A binder for this site has a mixed surface to cover, where helices, strands and loops bring greasy side chains, charges and exposed backbone close together. The target is a PqqD family protein from Ructibacterium gallinarum, and the binder is a nanobody. Every structure and binding outcome here is computed, with nothing measured in an assay.

Target: MENDGSMRRATEERGMALRIKHGFILKEIAGEYYAIPVDESYESFGAMIALNETGAFLWQELETECSVSALQEALVKKYGIEDALAGKAVQGFLDSLREKSLLEGEAR

Starting nanobody: QVQLVESGGGSVQAGGSLRLSCAASGSTFSIVEMGWFRQAPGKEREGVAALATRSGSWYYADSVKGRFTVSLDNAKNTVYLQMNSLKPEDTALYYCAAGRMIRLDGPSPSDYSYWGQGTQVTVSA

Folding the sequences together gives this model.
């Protein structure tokens, strides 16, 4: 049991670091969550992005570099959900970001 | 005020193709996404495809990926939906819609401010 932590750290070091493109401000307005483009993203993207609560949480985590494993762990810790369910939620969220070209270094 | 006019609907046999058009007119400066919804009898209206007017980013429902292509002609303020390899389950009333925001996990009818009258697509087995 004592070595579980070192095994998990080694596994997580193989995870790809991800983050949201710069130029968005996350805001809660009247109980709803929005990512608002500013600076460069205002000109290139030009639209507010509506997010649900879980999406806003994951967005906030991705405002700094973060691995897929770290996002899954954050969801489990935040919401007390099963690992498999957290994995699906993270994957779905990341896929949505990719479809909008919102991940750093994945320009198209 | 924005008006949306769809055209291009019709009847086709399974495996066929149709191209829908939606022309936007009026005060279109606030439109950031245009797209297509569909509603089959007895079902809820669902998002089919959408395109961001500035960035060109897109959305496709899983059921249409690889078969449908959304595109935009900015000069004409017209969005198109090319529908290939049509299946009977694609039969629906297709609506053009325009919105002032983009929902990350896909279009929802509640996020769209402007709607066309709809154009019928019928796919025979």
């Amino acid at each position: 049991m004592e070595n579980d932590g070192s095994m998990r750290r080694a596994t997580e070091e193989r995870g790809m670091a991800l983050r949201i493109k710069h130029g968005f401000i996350l805001k809660e307005i009247a109980g709803e969550y929005y990512a608002i483009p500013v600076d460069e993203s205002y000109e290139s993207f030009g639209a507010m992005i509506a997010l649900n609560e879980t999406g806003a949480f994951l967005w906030q985590e991705l405002e700094t570099e973060c691995s897929v494993s770290a996002l899954q762990e954050a969801l489990v810790k935040k919401y007390g959900i099963e690992d498999a369910l957290a994995g699906k939620a993270v994957q779905g969220f990341l896929d949505s970001l990719r479809e909008k070209s919102l991940l750093e270094g994945e320009a198209r | 005020q924005v008006q949306l006019v769809e055209s291009g609907g019709g009847s086709v046999q399974a495996g066929g193709s149709l191209r829908l058009s939606c022309a936007a007119s009026g005060s279109t400066f606030s439109i950031v996404e245009m797209g297509w919804f569909r509603q089959a009898p007895g079902k809820e209206r669902e998002g089919v495809a959408a395109l961001a007017t500035r960035s060109g980013s897109w959305y496709y429902a899983d059921s249409v990926k690889g078969r449908f292509t959304v595109s935009l002609d900015n000069a004409k303020n017209t969005v198109y939906l090319q529908m290939n390899s049509l299946k009977p389950e694609d039969t629906a009333l297709y609506y053009c819609a325009a919105g002032r925001m983009i929902r990350l996990d896909g279009p929802s009818p509640s996020d769209y401010s402007y709607w066309g009258q709809g154009t019928q697509v019928t796919v025979s087995a």

Numbering is sequential along each chain, with no antibody scheme applied. Each variant mutates the running best and replaces it only if predicted to bind better.

## Glutamate at 55

Does Ser55Glu improve, impair or maintain binding? It likely impairs it severely. The binder's Ser55, in CDR2, rests against target Phe45, and the variant has no reliable pose. A longer, charged side chain may sit poorly beside that aromatic ring.

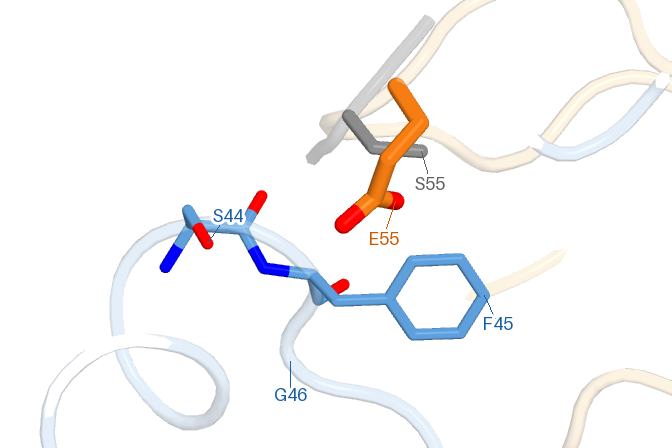
Ser55Glu laid onto the earlier pose near target Ser44, Phe45 and Gly46, with the old side chain gray, the new one orange and target residues blue. The close-ups each come from a single predicted structure, whose polar contacts are dashed; the text follows the consensus of the predictions, so the two can differ.

## Two changes in CDR3

Is Ile102Tyr/Leu104Ile likely to make the binder stickier? No, likely far less sticky. Binder Ile102 lies against target Phe45, Ala47 and Lys100, while binder Leu104 nestles among target Ile49, Leu51, Phe93, Ser96 and Leu97. Both also hydrogen-bond to target backbone. No convincing complex remains, and either the added bulk or the shifted branch could be responsible.

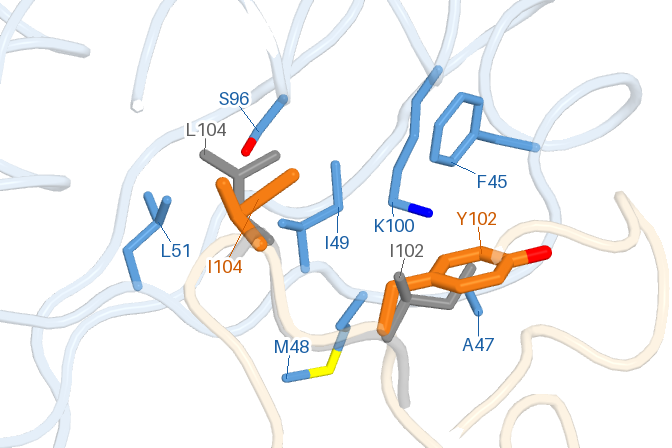
Ile102Tyr/Leu104Ile with target Phe45, Ala47, Ile49 and Leu51.

## Changes in CDR1 and CDR2

Does Val32Ile/Ser55Asn outperform the running best? No, it is predicted to underperform. Binder Ile32 adds target Gly46 to valine's contact with Ala47, but binder Asn55 only grazes target Phe45. CDR3 gains a backbone hydrogen bond to target Met48 and loses its packing on Ser96. The mutations' separate effects are unknown.

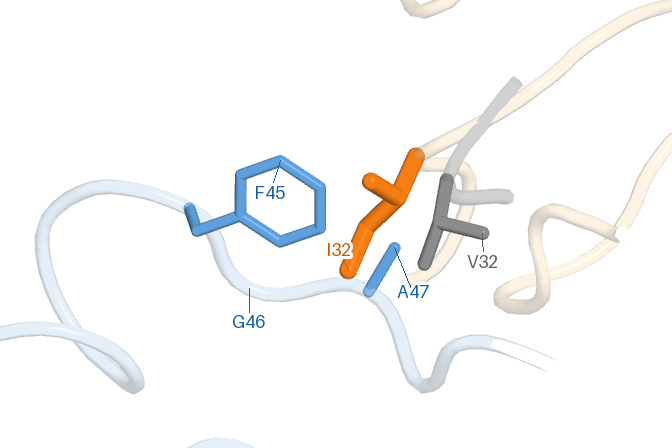
Val32Ile beside target Phe45, Gly46 and Ala47.

## Glycine at 55

How does Ser55Gly rate: helpful, harmful or neutral? It is predicted to be very harmful. Glycine removes the side chain that meets target Phe45, and the pose becomes uncertain. With larger replacements also faring poorly, serine may offer a useful size without glycine's flexibility.

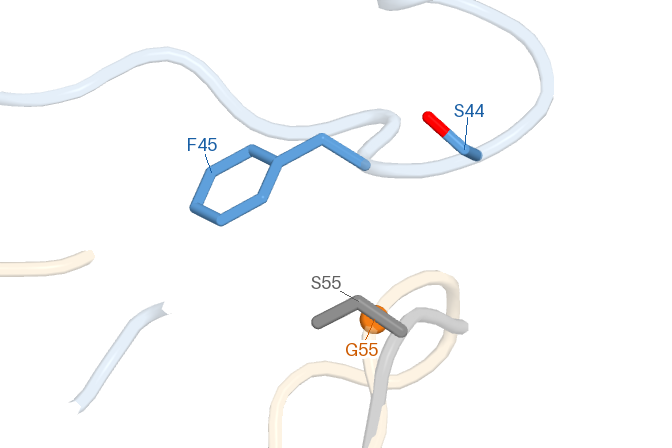
Ser55Gly near target Ser44 and Phe45.

## Leucine at 59

Does Tyr59Leu help or hurt? It is expected to hurt badly. The binder's Tyr59, in CDR2, only brushes target Lys100, yet the variant finds no dependable pose. So slight a contact does not explain the loss; the ring may support the nanobody's own structure.

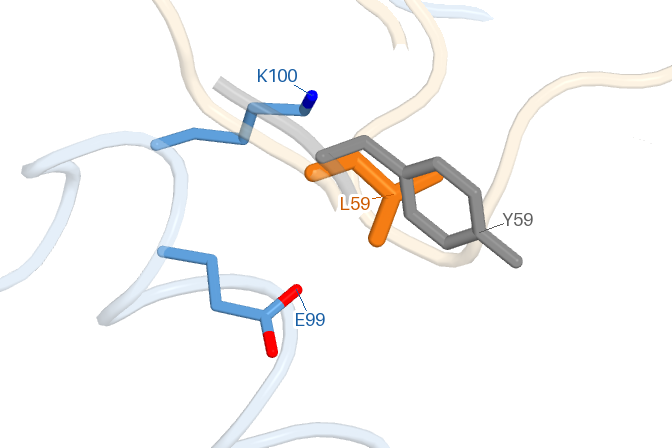
Tyr59Leu laid onto the earlier pose near target Glu99 and Lys100.

## Rings at 54 and 104

What does Arg54Phe/Leu104Tyr do to binding? It likely impairs it greatly. Binder Arg54, in CDR2, skims target Phe45, while binder Leu104 fills the hydrophobic pocket around target Ile49 and Phe93. No credible pose emerges. Burying tyrosine's hydroxyl could be costly, but so could losing the arginine.

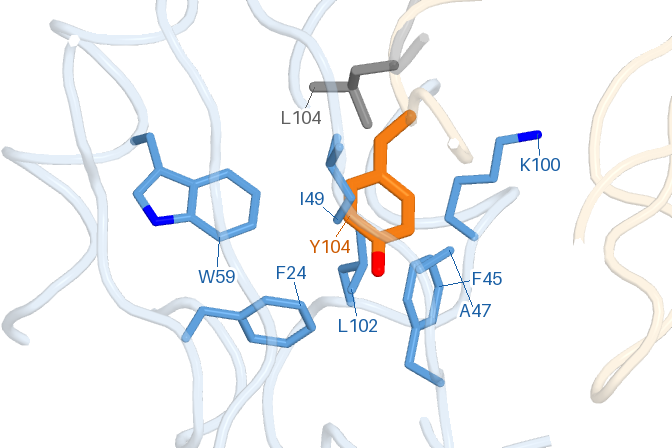
Leu104Tyr laid onto the earlier pose among target Phe24, Phe45, Ile49, Trp59 and Lys100.

## Replacing two aromatics

Is Trp58Thr/Tyr112Met likely to be stickier? Yes, likely stickier, and it becomes the running best. Binder Trp58, in CDR2, leans on target Glu99 and has a hydrogen bond involving backbone with target Lys100, whereas threonine hardly reaches Lys100. Binder position 112, in CDR3, has no steady target contact either way. The contacts leave the gain unexplained, and neither mutation can be credited alone.

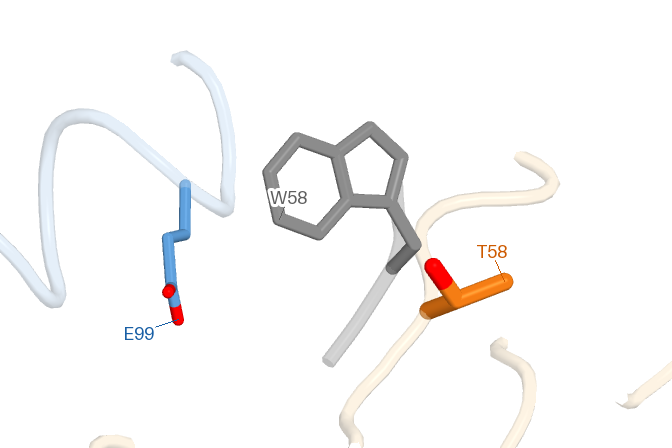
Trp58Thr near target Glu99.

## Positions 101 and 105

Is it fair to say Met101Ala/Asp105Phe beats the running best? No, its predicted binding falls far short. In CDR3, binder Met101 lies against target Tyr34 and Met48, and binder Asp105 lightly touches target Asn52 and Ser96. The variant has no trustworthy pose, perhaps because alanine gives up packing or because a ring crowds a polar edge.

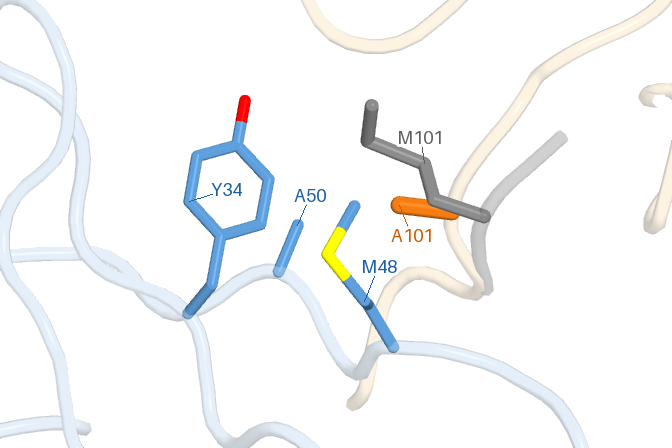
Met101Ala beside target Tyr34, Met48 and Ala50.

## Phenylalanine at 104

Would Leu104Phe rate as a help, a harm or neither? It is predicted to help, and it joins Thr58 and Met112 in the running best. The ring keeps leucine's contacts with target Ile49, Leu51, Phe93, Ser96 and Leu97, along with the backbone hydrogen bond to Ala50. The residue now also packs against target Lys100 and forms a hydrogen bond with it involving backbone. A larger nonpolar side chain seems to fill this pocket more completely.

Elsewhere, binder Arg54 settles against target Phe45 and hydrogen-bonds to the backbone of Tyr42. Binder Met101, Ile102 and Arg103 give up packing on target Tyr34, Lys100 and Ala50, respectively.

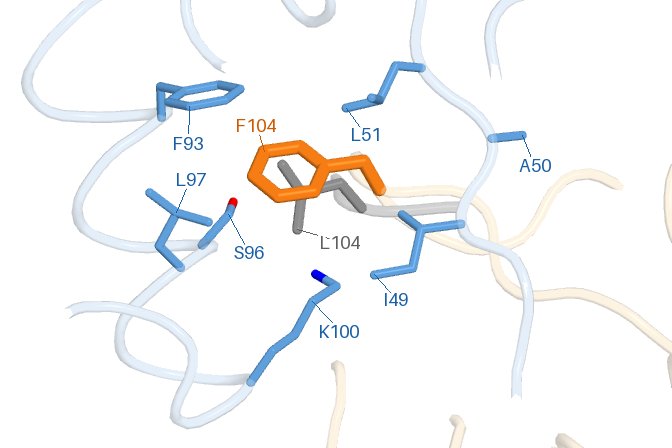
Leu104Phe among target Ile49, Leu51, Phe93, Ser96, Leu97 and Lys100.

## Positions 54 and 101

Does Arg54Tyr/Met101Ile help or hurt? It is expected to hurt a great deal. Binder Arg54 now runs along target Ser44, Phe45 and Gly46 while bonding to Tyr42, and binder Met101 rests on target Ala50. Both flexible side chains give way to stiffer ones, either of which might explain why no reliable pose is found.

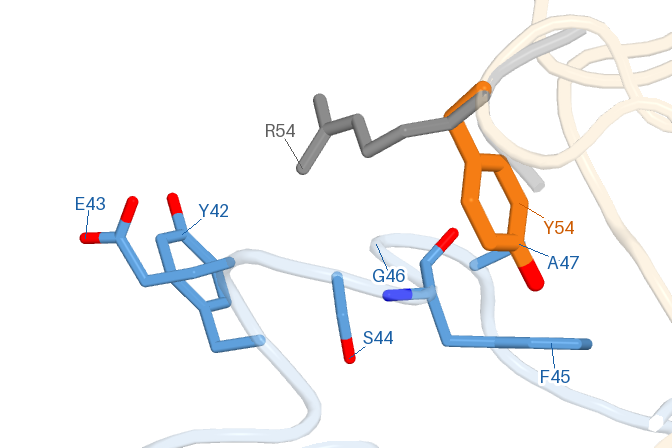
Arg54Tyr laid onto the earlier pose along target Tyr42 through Ala47.

## Asparagine at 54

Does Arg54Asn strengthen, weaken or preserve binding? It likely weakens it sharply. Binder Asn54 loses the hydrogen bond to target Tyr42 and only skims Phe45 and Gly46, although binder Met101 regains target Tyr34. Asparagine can donate hydrogen bonds, but probably lacks the reach.

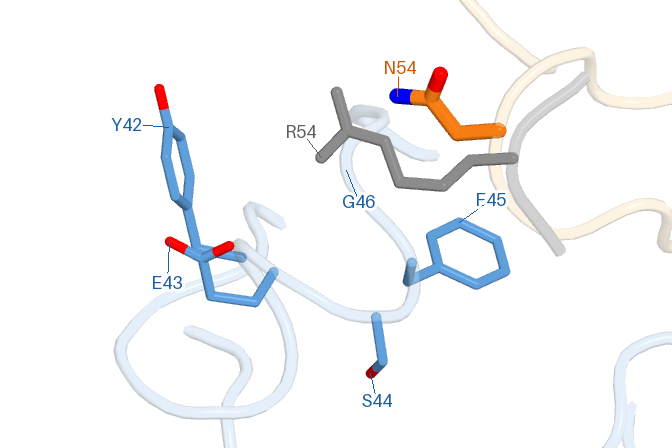
Arg54Asn beside target Tyr42 through Gly46.

## Proline at 54

Is Arg54Pro likely to tighten the grip? No, likely much looser. Proline has no hydrogen bond donor for target Tyr42 and makes only glancing contact with Ser44, Phe45 and Gly46. Binder Ile102 trades target Ala47 for Ile49, and binder Arg103 regains target Ala50. The results at 54 suggest that arginine's length and donor-rich tip work together.

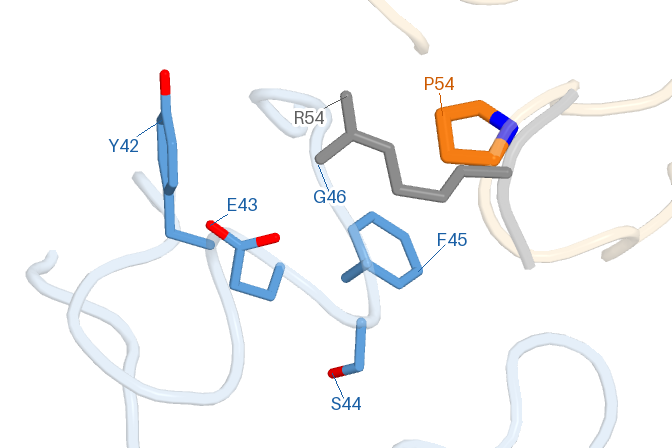
Arg54Pro beside target Tyr42 through Gly46.

## Lysine at 104

Does Phe104Lys outdo the running best? No, it is predicted to do far worse. The binder's ring is surrounded by target Ile49, Leu51, Phe93 and Leu97, and with lysine the pose is no longer dependable. Burying a positive charge there, close to target Lys100, is probably expensive.

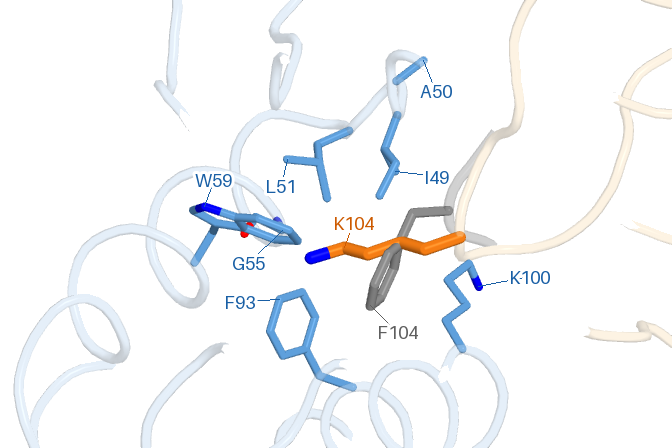
Phe104Lys laid onto the earlier pose among target Ile49, Leu51, Trp59, Phe93 and Lys100.

## Leucine at 102

Is Ile102Leu helpful, harmful or neutral? It is computed to be very harmful. Binder Leu102 keeps isoleucine's packing on target Phe45 and Ala47 and its backbone hydrogen bonds to Met48 and Ala50, even adding Ile49. However, binder Arg54 loses its hold on target Tyr42 and Phe45. Moving one methyl group may disturb the surface that the two binder residues share.

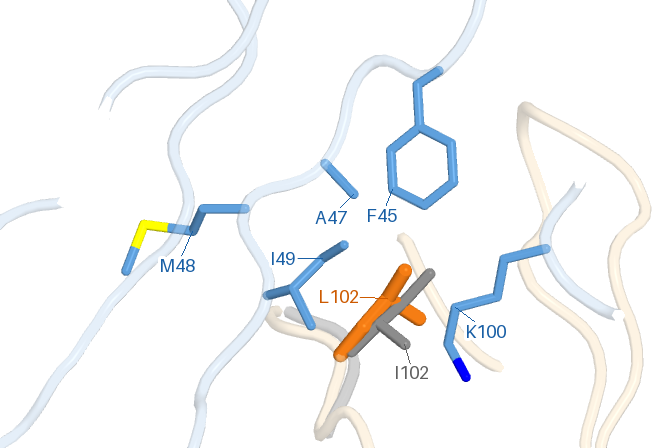
Ile102Leu with target Phe45, Ala47, Met48 and Ile49.

## Valine at 102

Does Ile102Val help or hurt? It is predicted to hurt, though less than leucine. The backbone hydrogen bonds survive, but the shorter side chain no longer packs on target Phe45 or Ala47. Binder Arg54 again lets go of target Tyr42 and Phe45, and binder Met101 swaps target Ala50 for Tyr34. Isoleucine's branching and length both appear to matter.

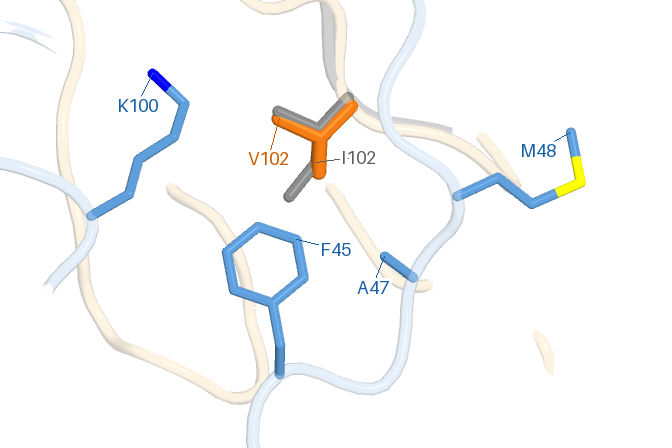
Ile102Val with target Phe45, Ala47, Met48 and Lys100.

## Positions 103 and 104

Should Arg103Val/Phe104Tyr improve, impair or maintain binding? It likely impairs it severely, leaving no convincing pose. Binder Arg103 only brushes target Glu32 and Ala50, while binder Phe104 occupies the pocket. A buried hydroxyl is a plausible culprit, since both variants carrying Tyr104 fare poorly, but neither tests it alone.

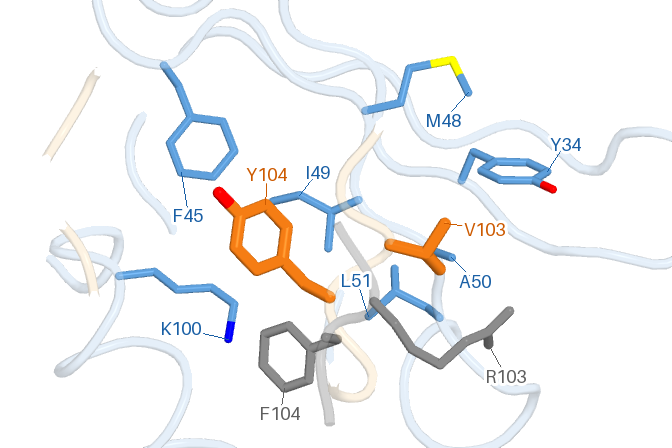
Arg103Val/Phe104Tyr laid onto the earlier pose near target Tyr34, Ile49, Ala50, Leu51 and Lys100.

## What this target wants

The best design overall is Trp58Thr/Leu104Phe/Tyr112Met, predicted to bind far better than the start and with a confidently modelled interface.

Final nanobody: QVQLVESGGGSVQAGGSLRLSCAASGSTFSIVEMGWFRQAPGKEREGVAALATRSGSTYYADSVKGRFTVSLDNAKNTVYLQMNSLKPEDTALYYCAAGRMIRFDGPSPSDMSYWGQGTQVTVSA

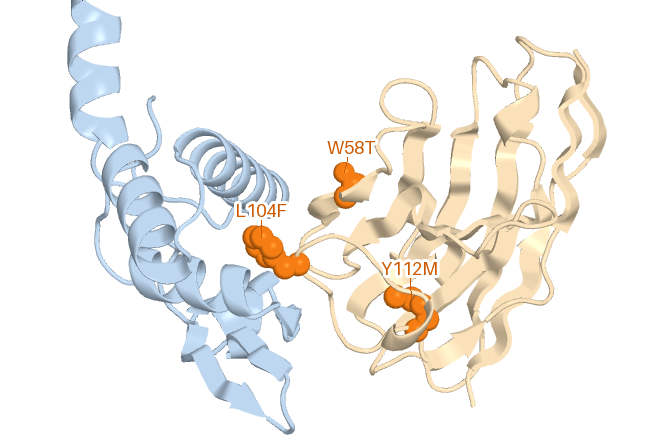
The whole final complex, with the target pale blue, the binder pale orange and the side chains that differ from the start as orange spheres.

The predictions favor a CDR3 whose backbone, at 102 and 104, pairs with target Met48 and Ala50. Binder position 104 does best with a large nonpolar ring, phenylalanine, in the pocket lined by target Ile49, Leu51, Phe93 and Leu97. Position 102 prefers isoleucine against target Phe45 and Ala47, and position 54 prefers arginine, long enough to lie along target Ser44 through Gly46 and bond to the backbone of Tyr42.

Around that core, binder Val32 and Met101 supply nonpolar contacts with target Ala47 and Ala50. The predictions also favor keeping binder Ser55 and Tyr59, and support Thr58 and Met112 as a pair. They argue against a charge, and possibly a hydroxyl, at 104, against shorter or rigid residues at 54, and against even conservative swaps at 102.